# Recognizing an Open Strand on an Archaeal DUF424 Protein

A strand at a protein's surface poses two chemical problems at once. Its backbone needs hydrogen-bond partners to replace water, while its side chains need a cover matched to their shape and charge. The target here, a DUF424 domain-containing protein from a Thermoprotei archaeon, offered such a strand at its C terminus, rich in isoleucine and valine, with acidic and aromatic groups nearby.

Target sequence: MPSQPSNAGKDPQTKAKSEKLFFVKVHSHGADVVVAVCDRELLGKNFTEGDFVLEIREEFYGGKLATFDEVYELMRTATIVNVIGEKIVGELVRRKIIEEEALIHICGIPHVQIITV

Starting minibinder, 86 residues: MIFINIIIRGSDPEILRRLLRIFRKIIRSIAEAEDEEEIRNIIEEFVSSYEDEDNEAYRRLARRLKLIFREQQFFTIFRRRRRRRR

Predicted structure:
């Protein structure tokens, strides 16, 4: 960043240089475990596209902030995964966990759900 | 018209391929549905059709689709219905 560095002894960017953070929340429904993940900046936002409303609800996605590796560990144990956001979906595609062809965009935002059988 | 995309994963490629064929039929029917009740009926018919299957993967798919369309859809993404008022 060519802007002004101002804090030489304490760099808030040090944490950002290590990893991106995502909201993740775990829901249990009997034998099913739903892991809901969204980009950090999306939580609580609403979007409209035609007849559809996309609501990124804190009740569903608003758990804790976690690194991708922490999110992936939770996803591995889930029976249903719900992921929304350019950044989290981009990581899943970059790591070849999902194919770009499997994505849809709702209000310009990529979204995917995964069922393990 | 599908407003949700669902990836199905499993360990047995032959079973997975059969499930994907079934799943595509269900999603096509859901895309043509006019309201939530019709979607619910499509899901319930699928559940009923496969509840006696020997392979647990069929039953898991049915149960998890039911959960996705009944609960997650209402929490995250929902169709705003145009009310026809007189």
């Amino acid at each position: 960043m060519p802007s002004q560095p101002s804090n030489a002894g304490k760099d808030p960017q040090t944490k950002a240089k290590s990893e991106k953070l995502f909201f993740v929340k775990v829901h249990s429904h009997g034998a099913d475990v739903v892991v809901a993940v969204c980009d950090r900046e999306l939580l609580g936002k609403n979007f409209t596209e035609g007849d559809f409303v996309l609501e990124i609800r804190e009740e569903f996605y608003g758990g804790k902030l976690a690194t991708f590796d922490e999110v992936y560990e939770l996803m591995r144990t889930a029976t249903i995964v719900n992921v929304i956001g350019e950044k989290i979906v981009g990581e899943l595609v970059r790591r070849k966990i999902i194919e770009e062809e499997a994505l849809i965009h709702i209000c310009g935002i990529p979204h995917v759900q995964i069922i393990t059988v | 018209m599908i407003f949700i995309n669902i990836i199905i994963r499993g360990s047995d490629p032959e079973i997975l391929r059969r499930l994907l064929r079934i799943f595509r039929k269900i999603i096509r029917s859901i895309a043509e549905a006019e309201d939530e009740e019709e979607i619910r009926n499509i899901i319930e018919e699928f559940v009923s059709s496969y509840e006696d299957e020997d392979n647990e993967a069929y039953r898991r798919l049915a149960r998890r689709l039911k959960l996705i369309f009944r609960e997650q859809q209402f929490f995250t993404i929902f169709r705003r219905r145009r009310r026809r008022r007189r």

All structures, and all judgments of whether binding rose, fell or held, were computed rather than measured.

At the outset, the binder's first strand paired with the target's terminal strand, its third helix lay against target D32 and I80, and its second strand and tail ran beside target residues 50 to 55. Each candidate added replacements to the working design, the best one found up to that point.

## F3P + R64K + F78D

What F3P + R64K + F78D did, basically, was boost predicted binding. In the third helix, K64 kept arginine's salt bridge to target D32 and hydrogen bond to the target's T116 backbone. In the loops, P3 still touched target F52, and D78 still paired with target V53. Binder Q72 gained a backbone hydrogen bond to target R57, but the contacts did not reveal which replacement helped. This candidate became the working design.

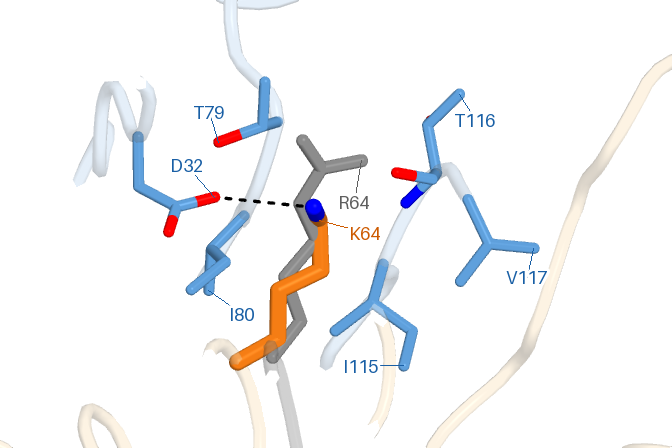
R64K near target D32, I80 and T116, with the old side chain gray, the new one orange and target residues blue. Only one of the repeated predictions is pictured each time, with dashes for its possible hydrogen bonds; the description keeps to bonds found in a majority of the models.

## M1Q + K64R + Q73I + F74E

Set against the working design, this candidate was predicted to bind worse. R64 reproduced lysine's contacts, and positions 1 and 73 had little contact to lose. In the second strand, F74 had rested against target H27 and F60, whereas E74 made only a backbone hydrogen bond to target R57. Lost aromatic packing may have contributed.

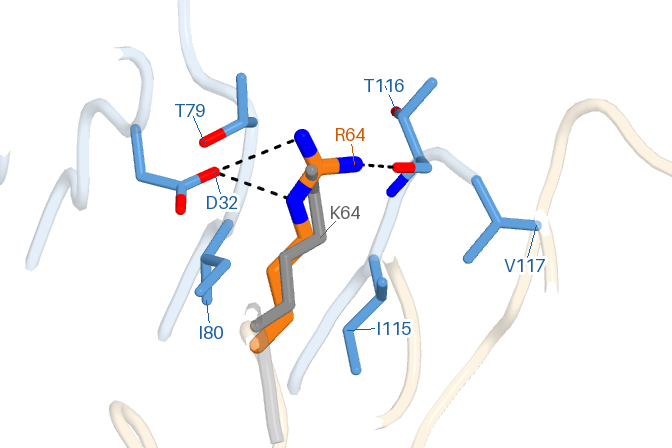
K64R beside target D32, I80 and T116.

## P3F + I6V + K64R + Q72E

This candidate showed poorer binding in the model. F3, V6 and R64 kept their predecessors' partners, but loop residue E72 lost glutamine's backbone hydrogen bond to target R57. Two of the replacements undid earlier ones, so the decline could not be assigned to that bond alone.

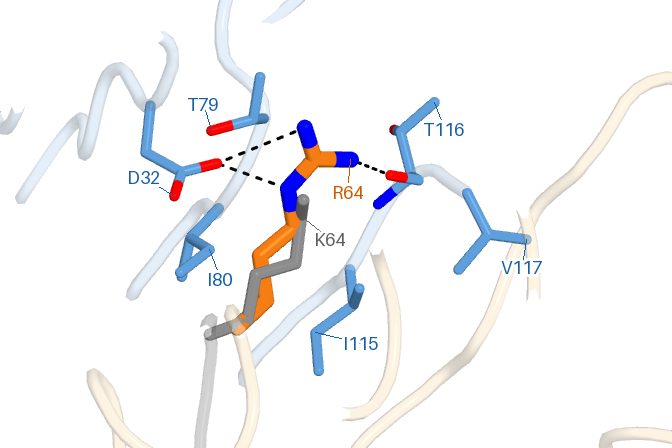
K64R among target D32, T79 and I115.

## R60H + L67A + I77L + D78N

The predicted affinity of this candidate sank far below that of the working design, and no reliable bound arrangement emerged. Previously, helix residue L67 had lain against target H29, D32 and I80, and loop residue I77 against target F52 and I106. Alanine may have been too small to fill leucine's place, although no new contacts were available to test that inference.

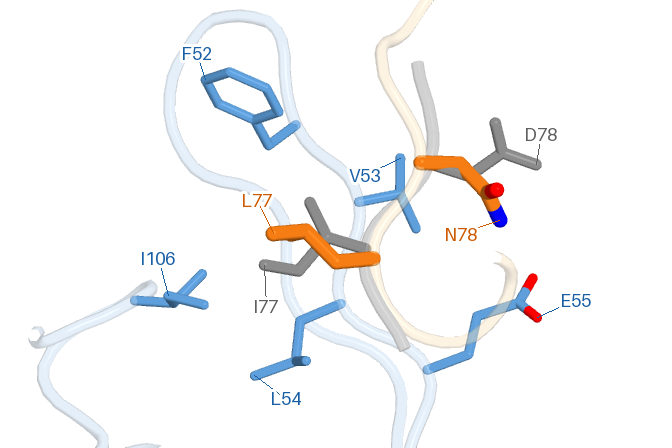
I77L and D78N with target F52, V53 and I106.

## I2A + D78A

Calculations indicated that I2A + D78A disfavored complex formation. A2 still reached target F52, but A78 lost the backbone pairing with target V53, and binder I77 came away from target F52. Since alanine retains the backbone groups needed for pairing, the loss suggested a shifted loop.

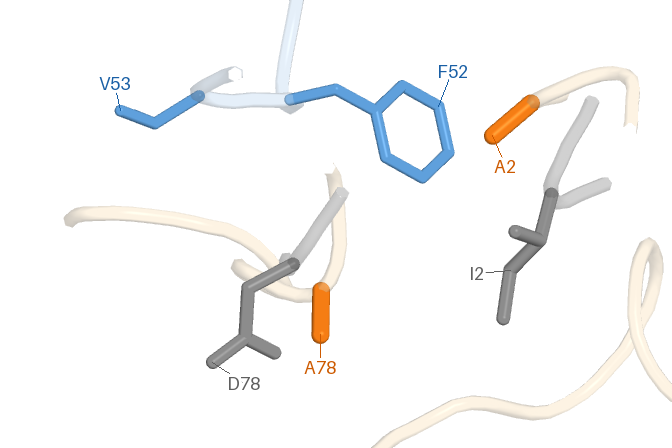
D78A and I2A beside target F52 and V53.

## I7D + I8F + G10W + T76Y

The basic effect of these replacements was a steep fall in predicted binding, with no dependable model of the complex. I7 had paired with target Q113 and I115 while nestling against target A102, V112 and I114, and I8 had covered target I115 and V117. Burying aspartate among nonpolar groups is costly, which made I7D a plausible but unisolated cause.

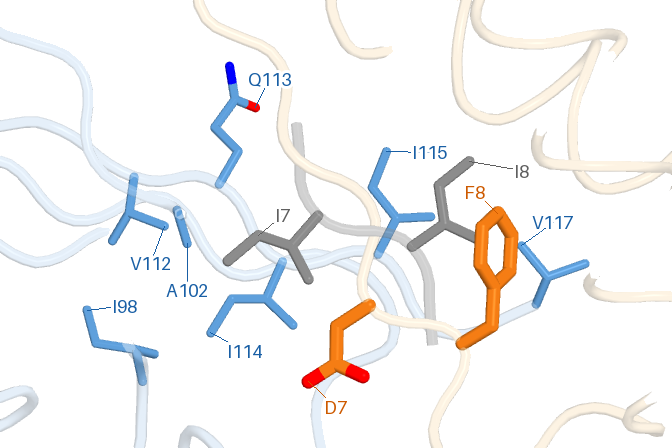
I7D and I8F along the target strand around V112, I114 and I115.

## E71H + Q72S + F75I

When this candidate was compared with the working design, its modelled binding was judged worse. At the end of the third helix, H71 engaged target H29 and F60, where glutamate had made no lasting contact. I75 found target L54 and I106. However, positions 72 and 75 both lost backbone hydrogen bonds to target R57, and those losses may have outweighed the new packing.

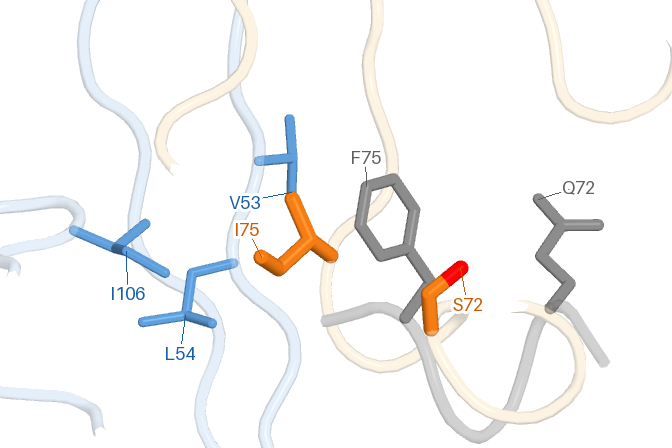
F75I and Q72S near target L54 and I106, with the old binder superimposed on the new pose.

## L16F + R79Y

The L16F + R79Y candidate showed essentially unchanged predicted binding. In the tail, tyrosine leaned on target F52 as arginine had, perhaps because both offer a flat face to a ring. Position 16, in the first helix, went from grazing target V117 to making no persistent contact. Neither replacement was kept.

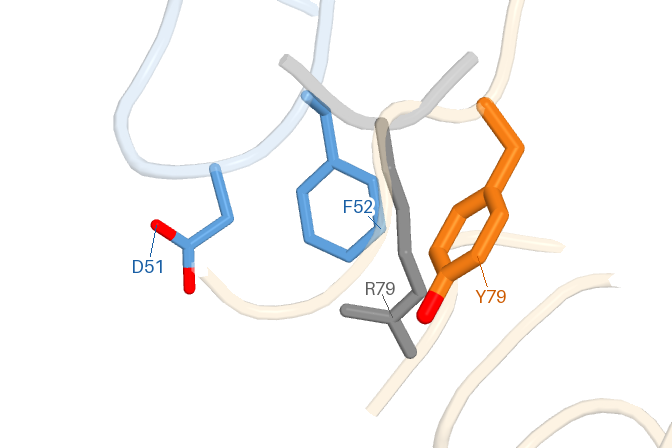
R79Y beside target D51 and F52.

## P3D + R9Q + F75Y

Affinity was expected to drop well below that of the working design. Q9 preserved the first strand's backbone pairing and bonded to target T116, but lost arginine's hydrogen bond to the target's I97 backbone, possibly for lack of reach. D3 moved from target F52 to I104, and Y75 exchanged a backbone bond to target R57 for packing against target L54.

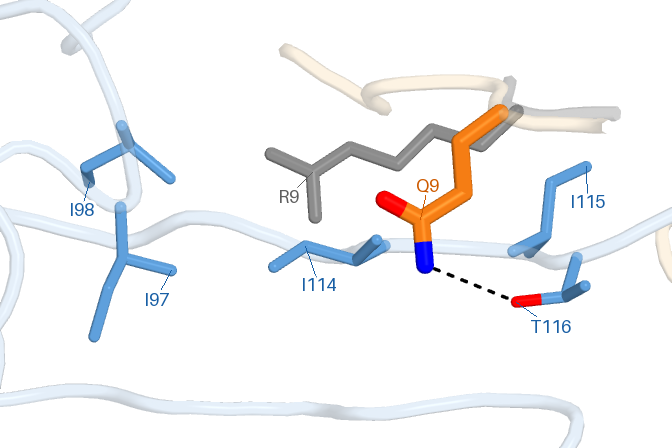
R9Q with target I97, I114 and T116.

## P3F + Q72K + D78T

By calculation, P3F + Q72K + D78T made complex formation less favorable. All three loop positions kept their interactions, with target F52, R57 and V53 respectively, and binder N5 even gained pairing with target Q113. The contacts did not explain the decline.

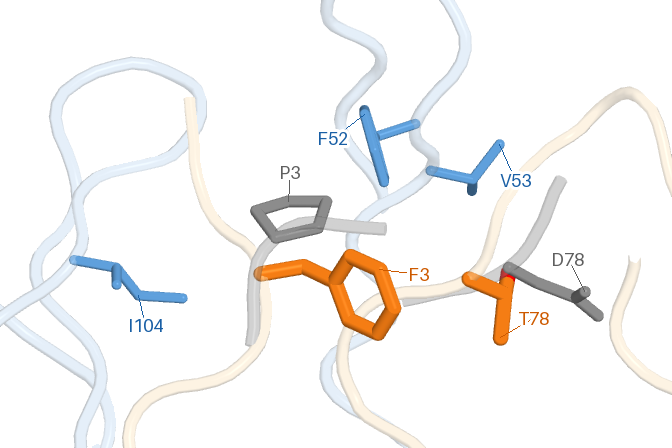
D78T and P3F near target F52, V53 and I104.

## I6N + R9V + I77M

What these replacements did was sharply reduce predicted binding. I6 had packed against target Q113 and I115, but polar N6 only brushed the former. V9 kept its backbone pairing yet had no side-chain donor for target I97, and M77 lost target I106. Strand pairing apparently needed support from suitable side chains.

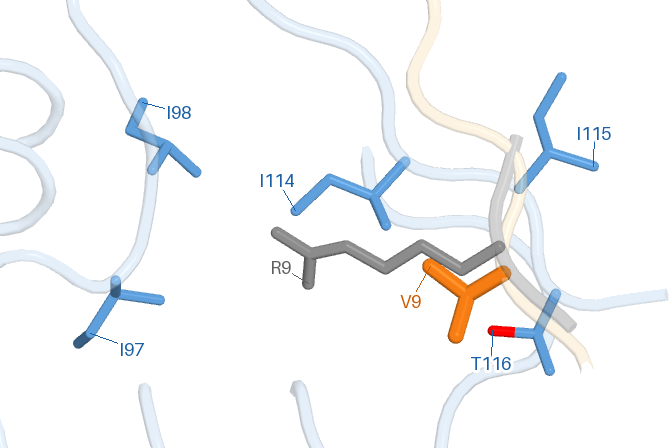
R9V near target I97, I115 and T116.

## I4F + N5Q

Weighed against the working design, I4F + N5Q was predicted to bind better. Just before the first strand, I4 had scarcely reached target I104, whereas the larger F4 lay against target H111 and Q113. Q5 traded asparagine's hydrogen bond to the target's A102 backbone for packing there, and paired its own backbone with target H111 and Q113. This longer pairing, with a ring beside it, plausibly explained the gain. Both replacements were carried forward.

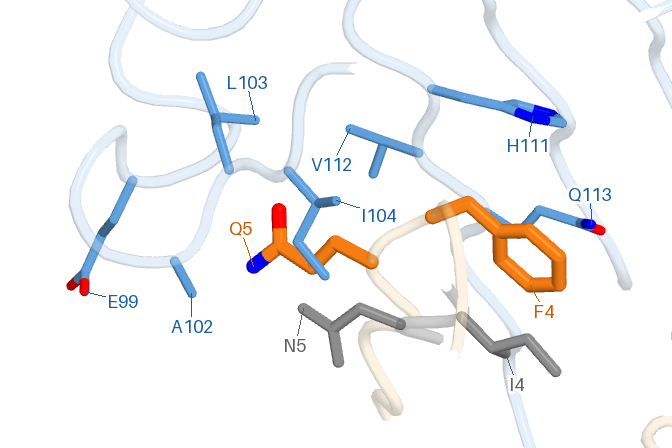
N5Q and I4F beside target A102, H111 and Q113.

## L61F + E71H + Q72S + T76K

This candidate showed better computed binding and became the working design. In the third helix, F61 covered target I115 where leucine had touched target V117. Position 71, previously unengaged, now hydrogen-bonded to target H29 and R57 and packed against target F60. K76 rested on target F52, while pairing with target V53 passed from binder position 76 to F75.

E71H and Q72S had earlier appeared in a losing candidate. This time Q72 had no steady contact to surrender and F75 was retained, so context may have made the difference.

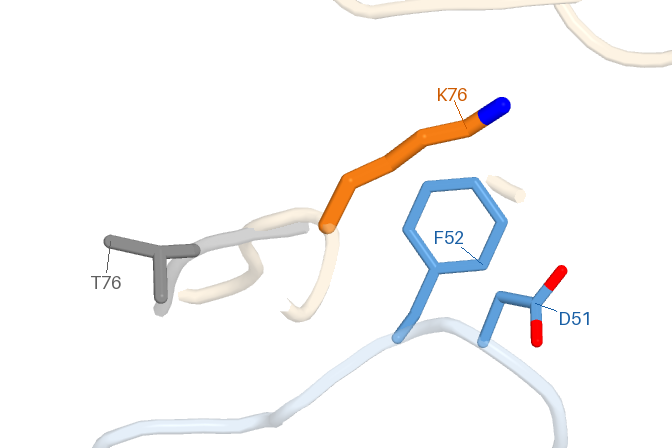
T76K near target D51 and F52, with the old binder superimposed on the new pose.

## I6A + F74T + R81A

The modelled affinity of this candidate fell below that of the working design. Unlike the loosely placed phenylalanine, T74 paired with target E55 and hydrogen-bonded to target Y61 and N82. A6 still touched target I115, and position 81 stayed out of contact. However, binder F4 lost target H111 and Q113, suggesting that gains at the second strand did not repay disturbance near the first.

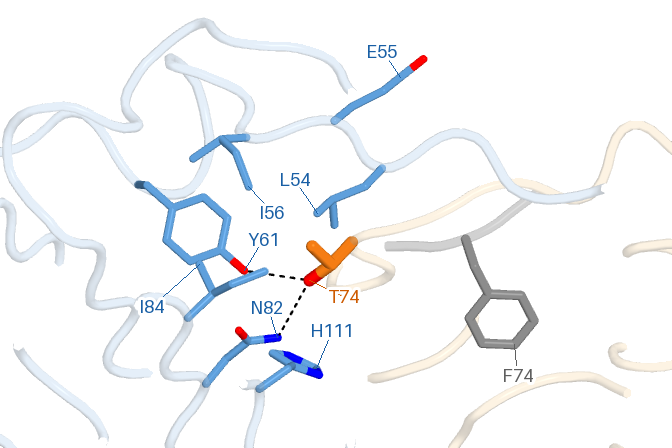
F74T among target E55, Y61 and N82, with the old binder superimposed on the new pose.

## F4Y + L16D + K64L + L67Y

Calculations indicated that this combination strongly disfavored complex formation. L64 kept nonpolar contact with target I80 and I115 but could not reproduce lysine's bonds to target D32 and T116. Y67 hydrogen-bonded to target H29 while binder H71 lost its own bond there, and Y4 largely withdrew. D16 remained peripheral. Removing lysine's charge was a likely contributor among several.

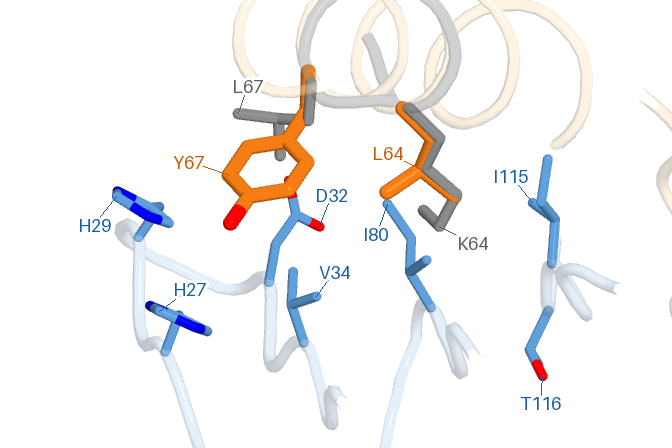
K64L and L67Y with target H29, D32, I80 and T116.

## P3K + R60Y + L67K

In essence, P3K + R60Y + L67K greatly weakened predicted binding, and the binder could not be placed with confidence. P3 had been marginal, R60 had touched target V117, and L67 had covered target H29, D32 and I80. Despite the nearby acid, lysine's charge may have been poorly accommodated against that isoleucine.

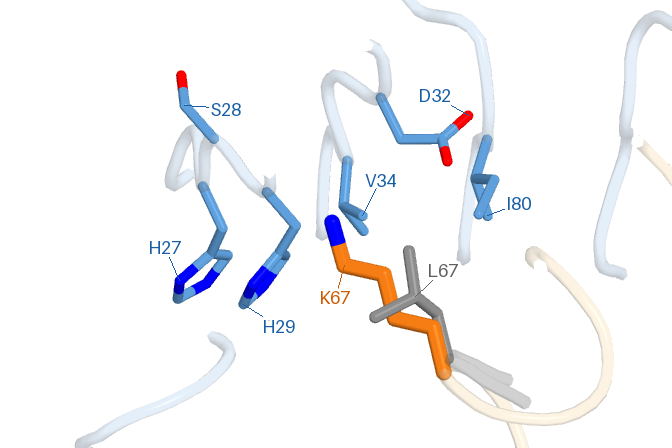
L67K near target H29, D32 and I80, with the candidate superimposed on the earlier design's pose.

## R9V + A57W + F61W + R82K

Beside the working design, this candidate's computed binding was judged much worse. Valine at position 9 again forfeited the hydrogen bond to target I97. W57 lost alanine's contact with target V117, W61 touched target I115 and V117, and position 82 remained unengaged. The missing bond and the bulk of two tryptophans on one helix face were both possible causes.

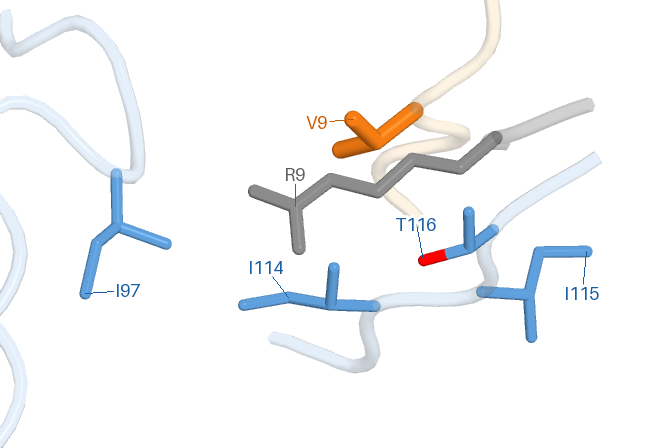
R9V beside target I97 and I114.

## I6M + F61Y + L67F + I68A

This candidate showed far poorer predicted binding. M6 stayed on target I115, but Y61 left it. F67 exchanged target D32 for V34, and A68 replaced packing against target Q113 with a backbone hydrogen bond. Binder A57 and R60 also lost target V117, suggesting that the reshaped helix sat less snugly.

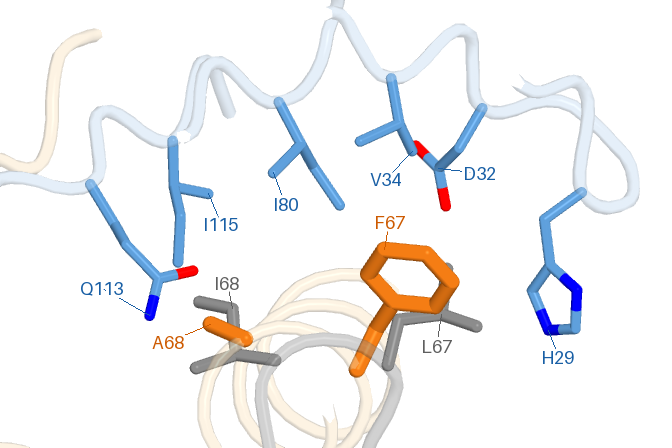
L67F and I68A among target H29, V34, I80 and Q113.

## I6N + A57V + F74V + R82H

This candidate's affinity was predicted to sink far below that of the working design. N6 still met target I115, but set a polar amide against hydrocarbon, and binder Q5 lost its pairing with target H111. V57 lost target V117, while position 82 stayed clear of the interface. New packing of V74 against target F52 and I106 apparently failed to compensate.

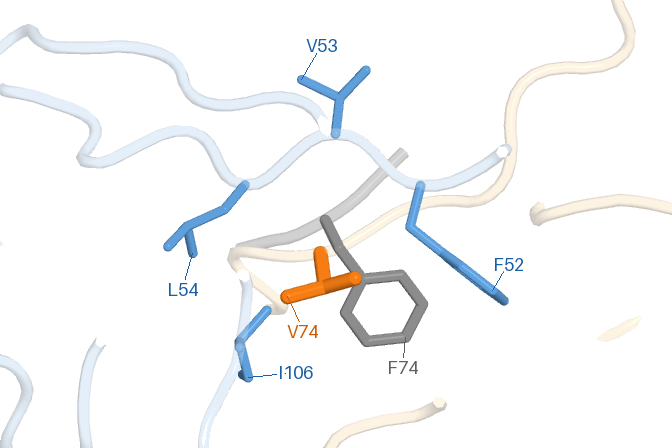
F74V near target F52 and I106.

## The design with F3P + I4F + N5Q + L61F + R64K + E71H + Q72S + T76K + F78D

The best design overall combined the three retained sets of replacements. It was predicted to bind far better than the starting minibinder, and its interface was modelled with confidence.

Final sequence: MIPFQIIIRGSDPEILRRLLRIFRKIIRSIAEAEDEEEIRNIIEEFVSSYEDEDNEAYRRFARKLKLIFRHSQFFKIDRRRRRRRR

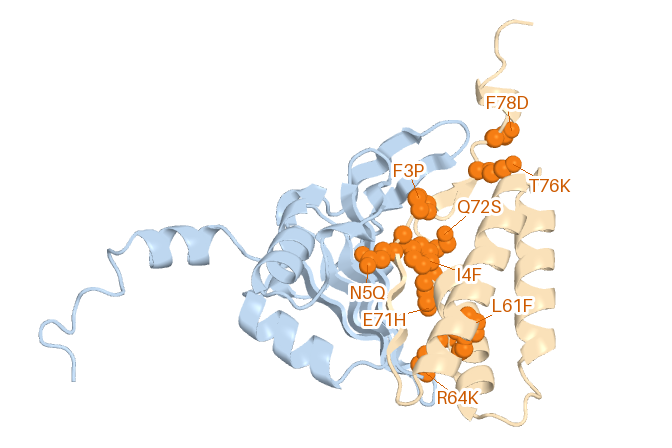
The final complex, with the target pale blue, the binder pale orange and side chains that differ from the start as orange spheres.

## What the site asked of a binder

The predictions favored a binder strand, positions 5 to 9, paired along target H111 to V117. F4 and Q5 together suited one end, nonpolar isoleucines filled positions 6 to 8, and the long donor side chain of R9 reached the target's I97 backbone. Every candidate with asparagine at 6, aspartate at 7 or a shorter residue at 9 fared much worse, although each carried other replacements too.

On the third helix, the favored pattern was a small A57, a nonpolar ring at 61, positive R63 and K64 beside target D32, aliphatic L67 and I68, and H71 facing target H29 and F60. Combinations that removed the charge at 64, enlarged 57, or made 67 small, charged or aromatic were ones to avoid.

Finally, binder Q73, F75 and I77 paired through their backbones with target E55, V53 and D51. This segment shifted register between designs, so its side-chain preferences were less certain. The predictions favored preserving the first strand and its neighboring helix over adding contacts here at their expense.